Designing a minibinder against a DJ-1/PfpI family protein

The surface covered by this binder was a patch of loops, with some helix and strand, on a DJ-1/PfpI family protein from a Clostridiaceae bacterium. It offered methionine, proline and aromatic side chains for packing, along with charged arginines and aspartates. The binder was a helical miniprotein of 65 residues. All structures and effects described here were computed by prediction, not measured.

Target sequence: MKKDNVLFLLADGFEEIEALATLDACRRAGLNCVTASIMPTNIVRGAHDIRVTSDANLADEQVAATDWALIVLPGGMPGSTNLRDDERVIKLLQKTAAAGKYIAAICAAPIVLARAGLIEGKRLTSYPGFAEQLPGAIYVEDAVCQDDRLITARGPALALPFAFKIIEVLCGKNVADEVAAGMLWPMLGKA

Starting binder: RTPAERASPLLRRQLERAADDLERRGPPDAGIYIAYFKALQDASRNPDDREFIALLIEEAEEVGR

Co-folded model of the target and the binder:
């Protein structure tokens, strides 16, 4: 079975847990995950000063030309505003949505979906307190929310449930459960 | 000492970076940064941190006027 391509867009100020935990889990599922920097270089500084080197850069036209099954938008401030303000990001999201593909956004990152014009009438969540920044959405307070091809989640502690929903929609529930078990997810609540 | 000087050093650095970012971005983003600062304040128990965050919220509200 051909592996689905999953894009992670990284901007300076991204939330390190949301990006990296989701990436780690999705790679465990066998997804072909690519991190792409929107910065001038592939070195991206997170909101808590953890630097990562991305696999690719959004300046590479091959990134936009790839057929992405799902695009992941990590949160963080200013990571979310940096993603929102990049016209290449907005155009890629609009193209992805028009092709009937998935977009997943966590924490503050749903403001990027708002800028892209993708939230009208959609059920979604975000980090608490951002509802007024998401006009036209049907705002919910679920930890993880799926409305059709749109997946949202509230924040860094929920990065793994967010990832498991991504794996479920691309690979099936059985694969998501196997990844979660291998990460010892069922042991939460026993500390 | 000022509210900034009494705040926890790591939180102060994060908040000052965010406030500088709002200053560069200007009034259209005031609402987003107010939401961010309020969320951090709601999560904070330290009275000095809460006071510093309250000052930043007030400054962000001024940016948005």
């Amino acid at each position: 079975m051909k592996k689905d391509n999953v894009l992670f867009l990284l901007a300076d100020g991204f939330e390190e847990i949301e990006a990296l935990a989701t990436l780690d889990a999705c790679r465990r599922a066998g997804l072909n995950c690519v991190t792409a920097s929107i910065m001038p270089t592939n070195i991206v500084r997170g909101a808590h000063d953890i630097r990562v080197t991305s696999d690719a850069n959004l300046a590479d036209e091959q990134v936009a030309a790839t057929d992405w099954a799902l695009i992941v938008l990590p949160g963080g401030m200013p990571g979310s505003t940096n993603l929102r303000d990049d016209e290449r990001v907005i155009k890629l999201l609009q193209k992805t949505a028009a092709a009937g593909k998935y977009i997943a956004a966590i924490c503050a990152a749903p403001i990027v979906l708002a800028r892209a014009g993708l939230i009208e009438g959609k059920r979604l969540t975000s980090y608490p307190g951002f509802a007024e920044q998401l006009p036209g959405a049907i705002y919910v307070e679920d930890a993880v929310c799926q409305d059709d091809r749109l997946i949202t989640a509230r924040g860094p502690a929920l990065a793994l449930p967010f990832a498991f929903k991504i794996i479920e929609v691309l690979c099936g529930k059985n694969v998501a459960d196997e990844v979660a078990a291998g990460m010892l997810w069922p042991m939460l609540g026993k500390a | 000492r000022t509210p900034a000087e009494r705040a926890s050093p790591l939180l102060r650095r994060q908040l000052e970076r965010a406030a500088d970012d709002l200053e560069r971005r200007g009034p259209p983003d005031a609402g987003i940064y107010i939401a961010y600062f309020k969320a951090l304040q709601d999560a904070s128990r330290n009275p000095d941190d809460r006071e510093f965050i309250a000052l930043l919220i007030e400054e962000a509200e001024e940016v948005g006027r």

At the start, the binder's first helix ran from target H48 and D49, past P78, to N82 and D85. Its second helix covered target M77, Y127 and F130. Each trial was compared with the parent, meaning the best design up to that point.

Trial 1 combined D21N and G31Y, and computed binding fell sharply. Binder D21, in helix 1, had rested against target P78, while G31, in helix 2, only grazed target Q133. The mutant could not be placed reliably on the target. A tyrosine may have been too bulky for the glycine's place, but neither mutation was tested alone.

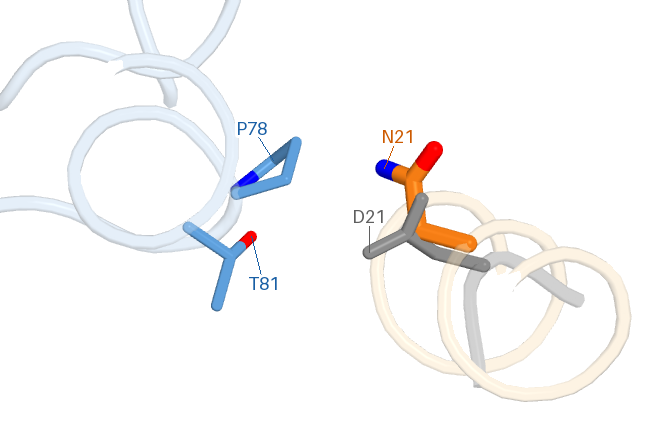
D21N beside target P78 and T81, with the old side chain in gray, the new one in orange and target residues in blue. Throughout, dashed lines are the polar contacts of just the one model drawn; the description keeps to bonds found in a majority of the models.

Trial 2 made R17F and R25K in helix 1, a pair predicted to improve binding greatly. Binder R17 had formed a salt bridge with target D49 but lay near the like charge of target R45. F17 instead packed against target G13, R45, A47 and P78, plausibly replacing repulsion with a broad nonpolar contact. K25 kept the arginine's hydrogen bond to target N82 and salt bridge with D85, lost its contacts with T81, and no longer sat close to the positive R84.

Elsewhere, binder D21 gained a hydrogen bond to target T81, and binder Y36 and L40 reached target F130 and Y127, respectively. Binder I32 left target M77, and binder A35 left target F130. The gain could not be divided between the two mutations, and both entered the new parent.

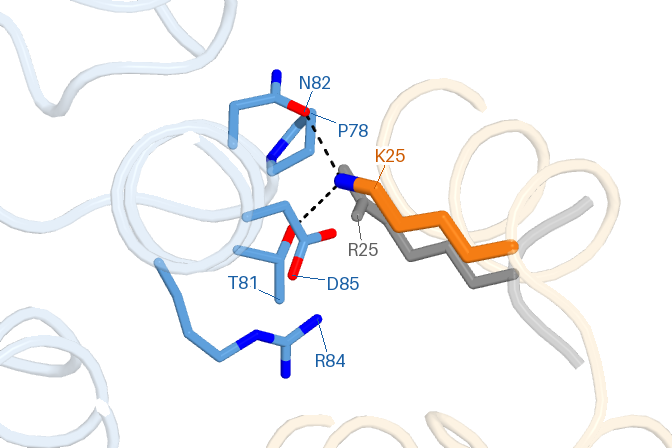
R25K with target P78, T81, N82, R84 and D85.

Trial 3, R13H in helix 1, left computed binding about the same. The arginine had packed against target D49 and formed a salt bridge with it, whereas histidine lay against target H48 and D49. The salt bridge seemed replaceable, perhaps because the added packing compensated. The parent kept R13.

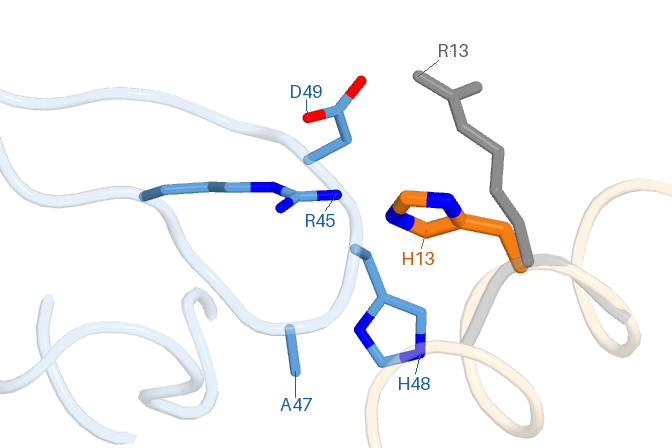
R13H with target R45, A47, H48 and D49.

In trial 4, A19I with E51D underperformed in silico. Neither position, in helices 1 and 3 respectively, touched the target consistently before or after. Binder L40 lost its contact with target Y127, but contacts at the mutated sites did not explain the decline.

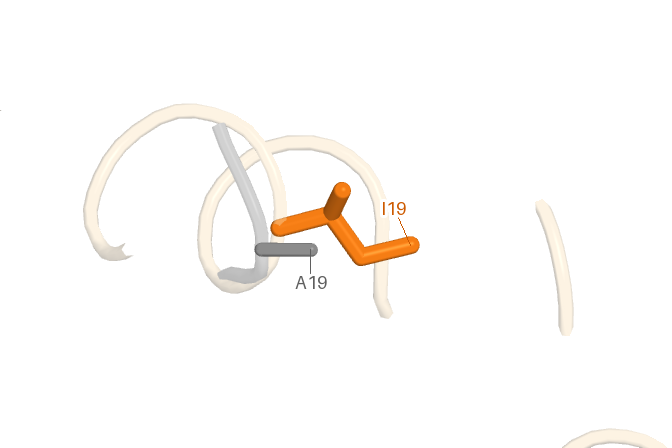
A19I, with no target residue near enough to be drawn.

Trial 5 paired Q14D with F17M and was predicted to impair binding. In helix 1, D14 still lay against target H48 but lacked the glutamine's hydrogen bond to it. M17 retained packing with target R45, A47 and P78 while losing G13. Either the shorter polar side chain or the loss of the flat ring could have been responsible.

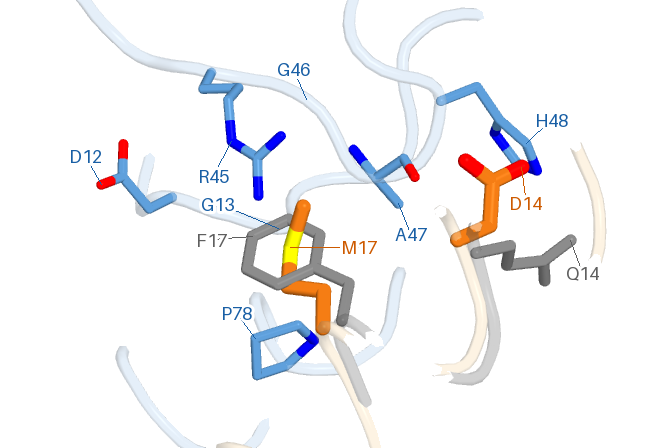
F17M and Q14D with target D12, G13, R45, G46, A47, H48 and P78.

Trial 6 introduced F17H and A39L, which together were expected to hurt badly. In the parent, F17 lay among target G13, R45, A47 and P78, and A39 in helix 2 met target Y127. No dependable arrangement emerged for the mutant. Histidine may have been too polar for the first site, or leucine too large for the second.

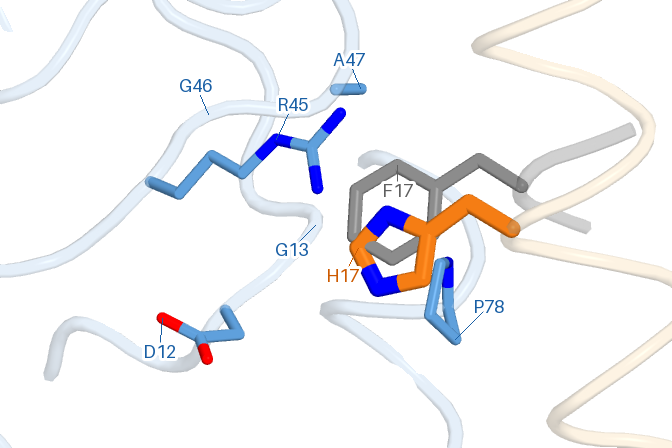
F17H with target D12, G13, R45, G46, A47 and P78.

Trial 7 tested I32S alone, and computed binding went far down. The isoleucine, in helix 2, had packed against target I111 and Q133. Serine made hydrogen bonds to target R84 and Q133 instead, while binder A35 regained target F130 and binder L40 lost target Y127. The new hydrogen bonds apparently could not replace nonpolar bulk, perhaps because polar groups must give up bonds to water to make them.

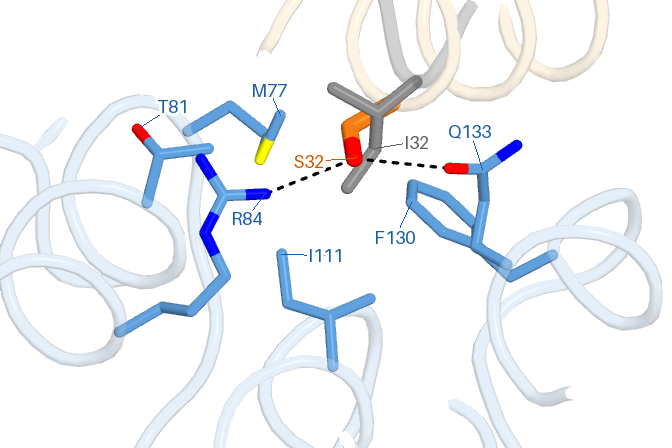
I32S with target M77, T81, R84, I111, F130 and Q133.

In trial 8, Y36S was predicted to impair binding severely. This helix 2 tyrosine had lain against target M77 and F130, which serine scarcely reached. Binder I32 picked up target M77, and binder L40 lost target Y127. Methionine and phenylalanine are good partners for an aromatic ring, and the single mutation suggested that this packing was a major support of the interface.

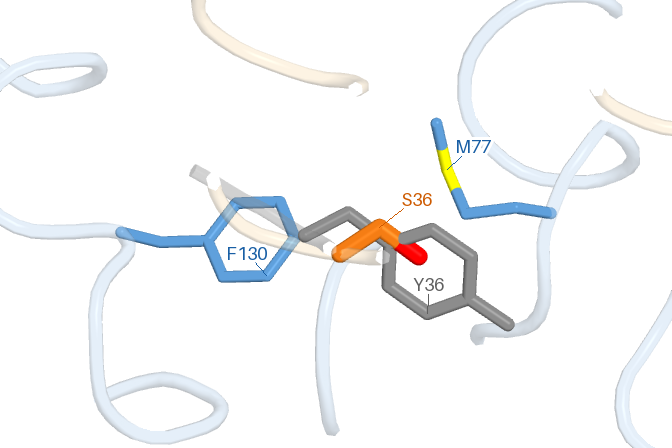
Y36S with target M77 and F130.

Trial 9 combined K25Y with Y36S and underperformed the parent by a wide margin in silico. It removed both the lysine that bonded to target N82 and D85 and the ring that covered target M77 and F130, and the binder's placement became uncertain. Since Y36S had been very damaging alone, little could be learned about K25Y.

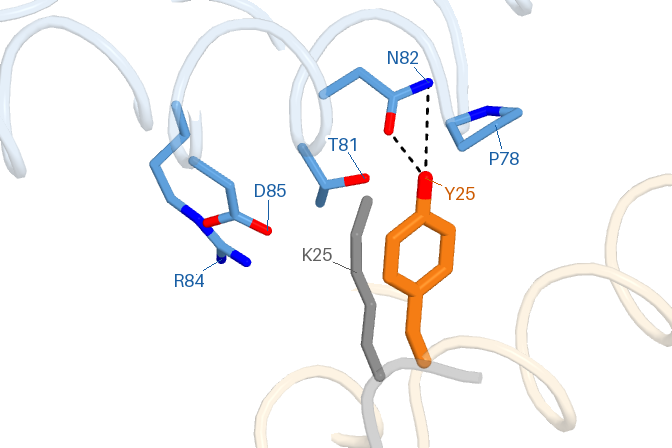
K25Y with target P78, T81, N82, R84 and D85.

With F17E in trial 10, computed binding dropped steeply. Glutamate formed a salt bridge with target R45 but gave up the ring's packing against that residue and target G13, A47 and P78. Binder L40 also lost target Y127. Despite the nearby positive charge, this site appeared to favor nonpolar coverage over charge pairing.

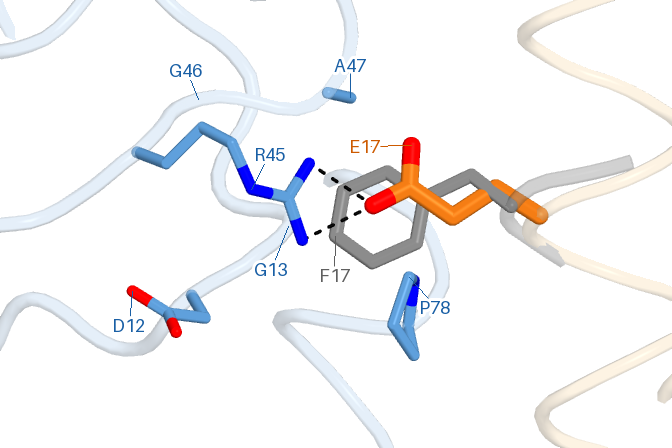
F17E with target D12, G13, R45, G46, A47 and P78.

Trial 11 brought in D21S and L40M, and the pair was expected to help. S21 stayed against target P78 without the aspartate's hydrogen bond to target T81. M40, in helix 2, only brushed target Y127, where leucine had packed, and binder I32 gained contact with target T81. Removing a charge beside the proline may have lowered the cost of shedding water, although neither mutation was isolated. This design became the parent.

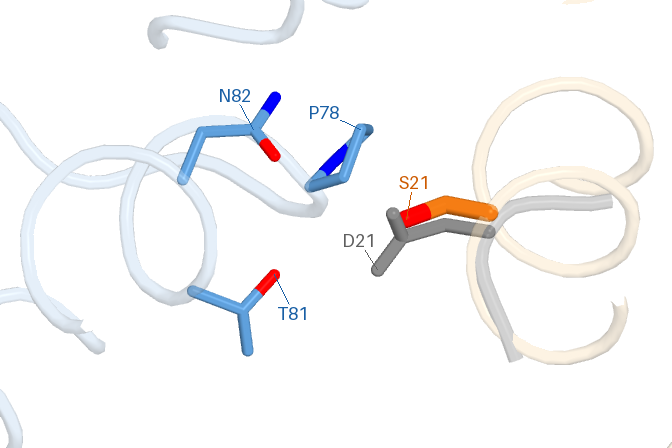
D21S with target P78, T81 and N82.

Trial 12, S21T with A43G, sent computed binding down. Threonine touched target P78 as serine had, while glycine lost the faint contact that binder A43, in helix 2, had made with target Y127. These small differences did not clearly explain the result. Glycine tends to destabilize helices, and the branched threonine may have fitted less well.

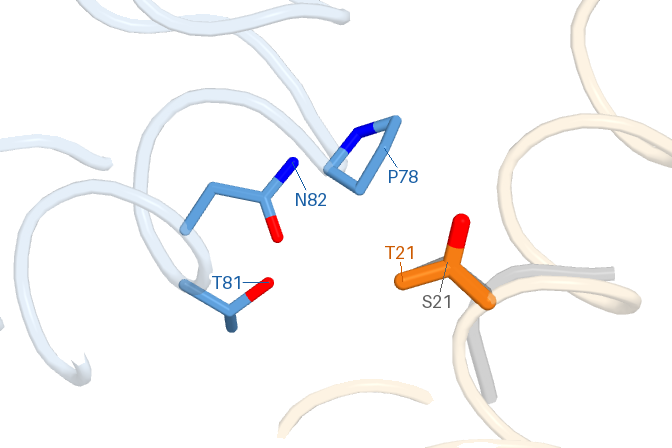
S21T with target P78, T81 and N82.

In trial 13, I32L made no appreciable difference to predicted binding. Both side chains packed against target I111, F130 and Q133, with leucine exchanging target T81 for M77. Binder R13 also came near the like charge of target R45. Taken with I32S, this suggested that nonpolar bulk mattered more here than exact branching. The parent retained I32.

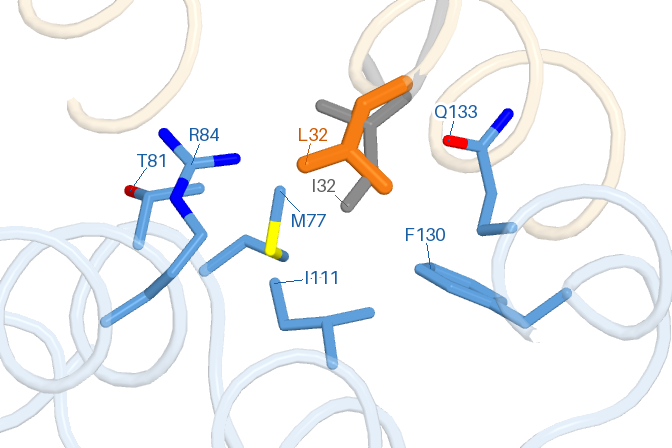
I32L with target M77, T81, R84, I111, F130 and Q133.

Trial 14 made Y33Q and Y36L in helix 2 and was predicted to impair binding greatly. Both tyrosines had pressed against target M77. Y33 had also packed against and hydrogen-bonded to target T81, and Y36 had met target F130. Without them, the prediction gave no trustworthy complex. Lost aromatic packing was a likely cause, though the share of each mutation remained unknown.

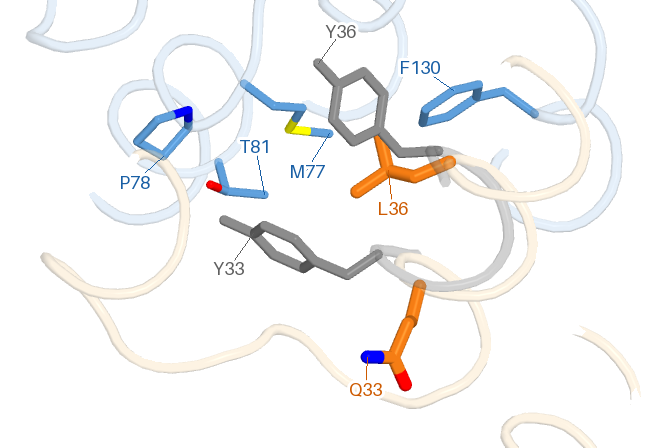
Y36L and Y33Q with target M77, P78, T81 and F130.

In trial 15, L10M outperformed the parent in silico. The leucine, in helix 1, had made no consistent contact, whereas methionine packed against target H48. Its longer, flexible side chain probably supplied the reach. The gain came even though binder R13 moved near the positive target R45, and the mutation was kept.

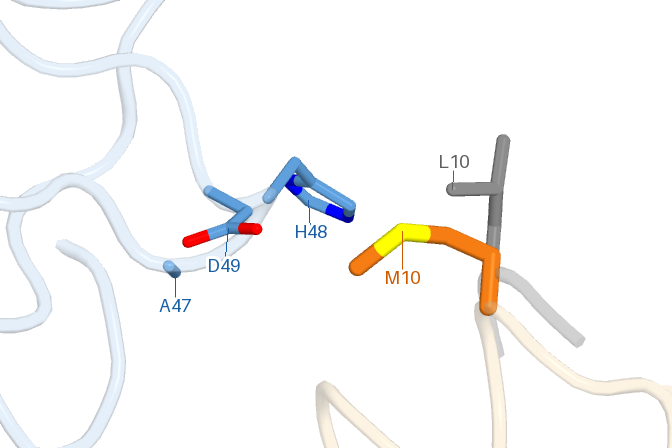
L10M with target A47, H48 and D49.

The best design overall came from trial 15. It carried L10M, R17F, D21S, R25K and L40M, and was predicted to bind far better than the start, with a confidently modelled interface.

Final binder: RTPAERASPMLRRQLEFAADSLERKGPPDAGIYIAYFKAMQDASRNPDDREFIALLIEEAEEVGR

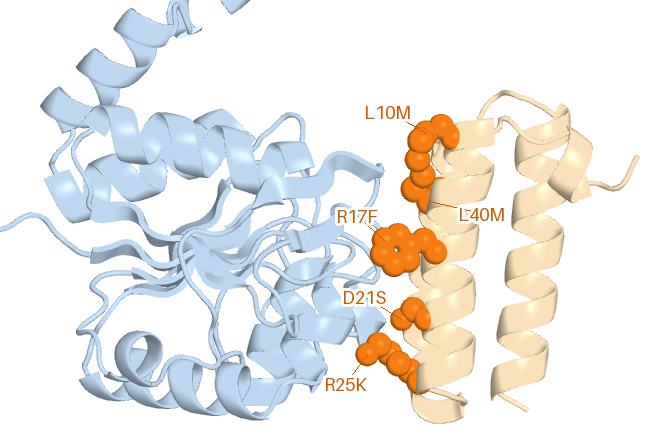
The whole final complex, with the target in pale blue, the binder in pale orange and side chains that differ from the start as orange spheres.

On helix 1, the predictions favored phenylalanine at binder position 17, where it finally lay against target D12, G13, R45, A47 and P78. Methionine at 10 and a hydrogen-bonding glutamine at 14 engaged target H48, while position 13 accepted arginine or histidine beside target D49. A small, neutral serine at 21 and a lysine at 25, facing target N82 and D85, were also favored, although each arrived with another mutation.

On helix 2, the predictions favored isoleucine or leucine at 32, against target I111 and Q133, and tyrosine at 36, against target M77 and F130. Tyrosine at 33 had less direct support. The clearest things to avoid were glutamate at 17 and serine at 32 or 36. In the models, this target wanted its packing surfaces covered by sizeable aromatic or aliphatic side chains, and a new salt bridge or hydrogen bond did not make up for uncovering them.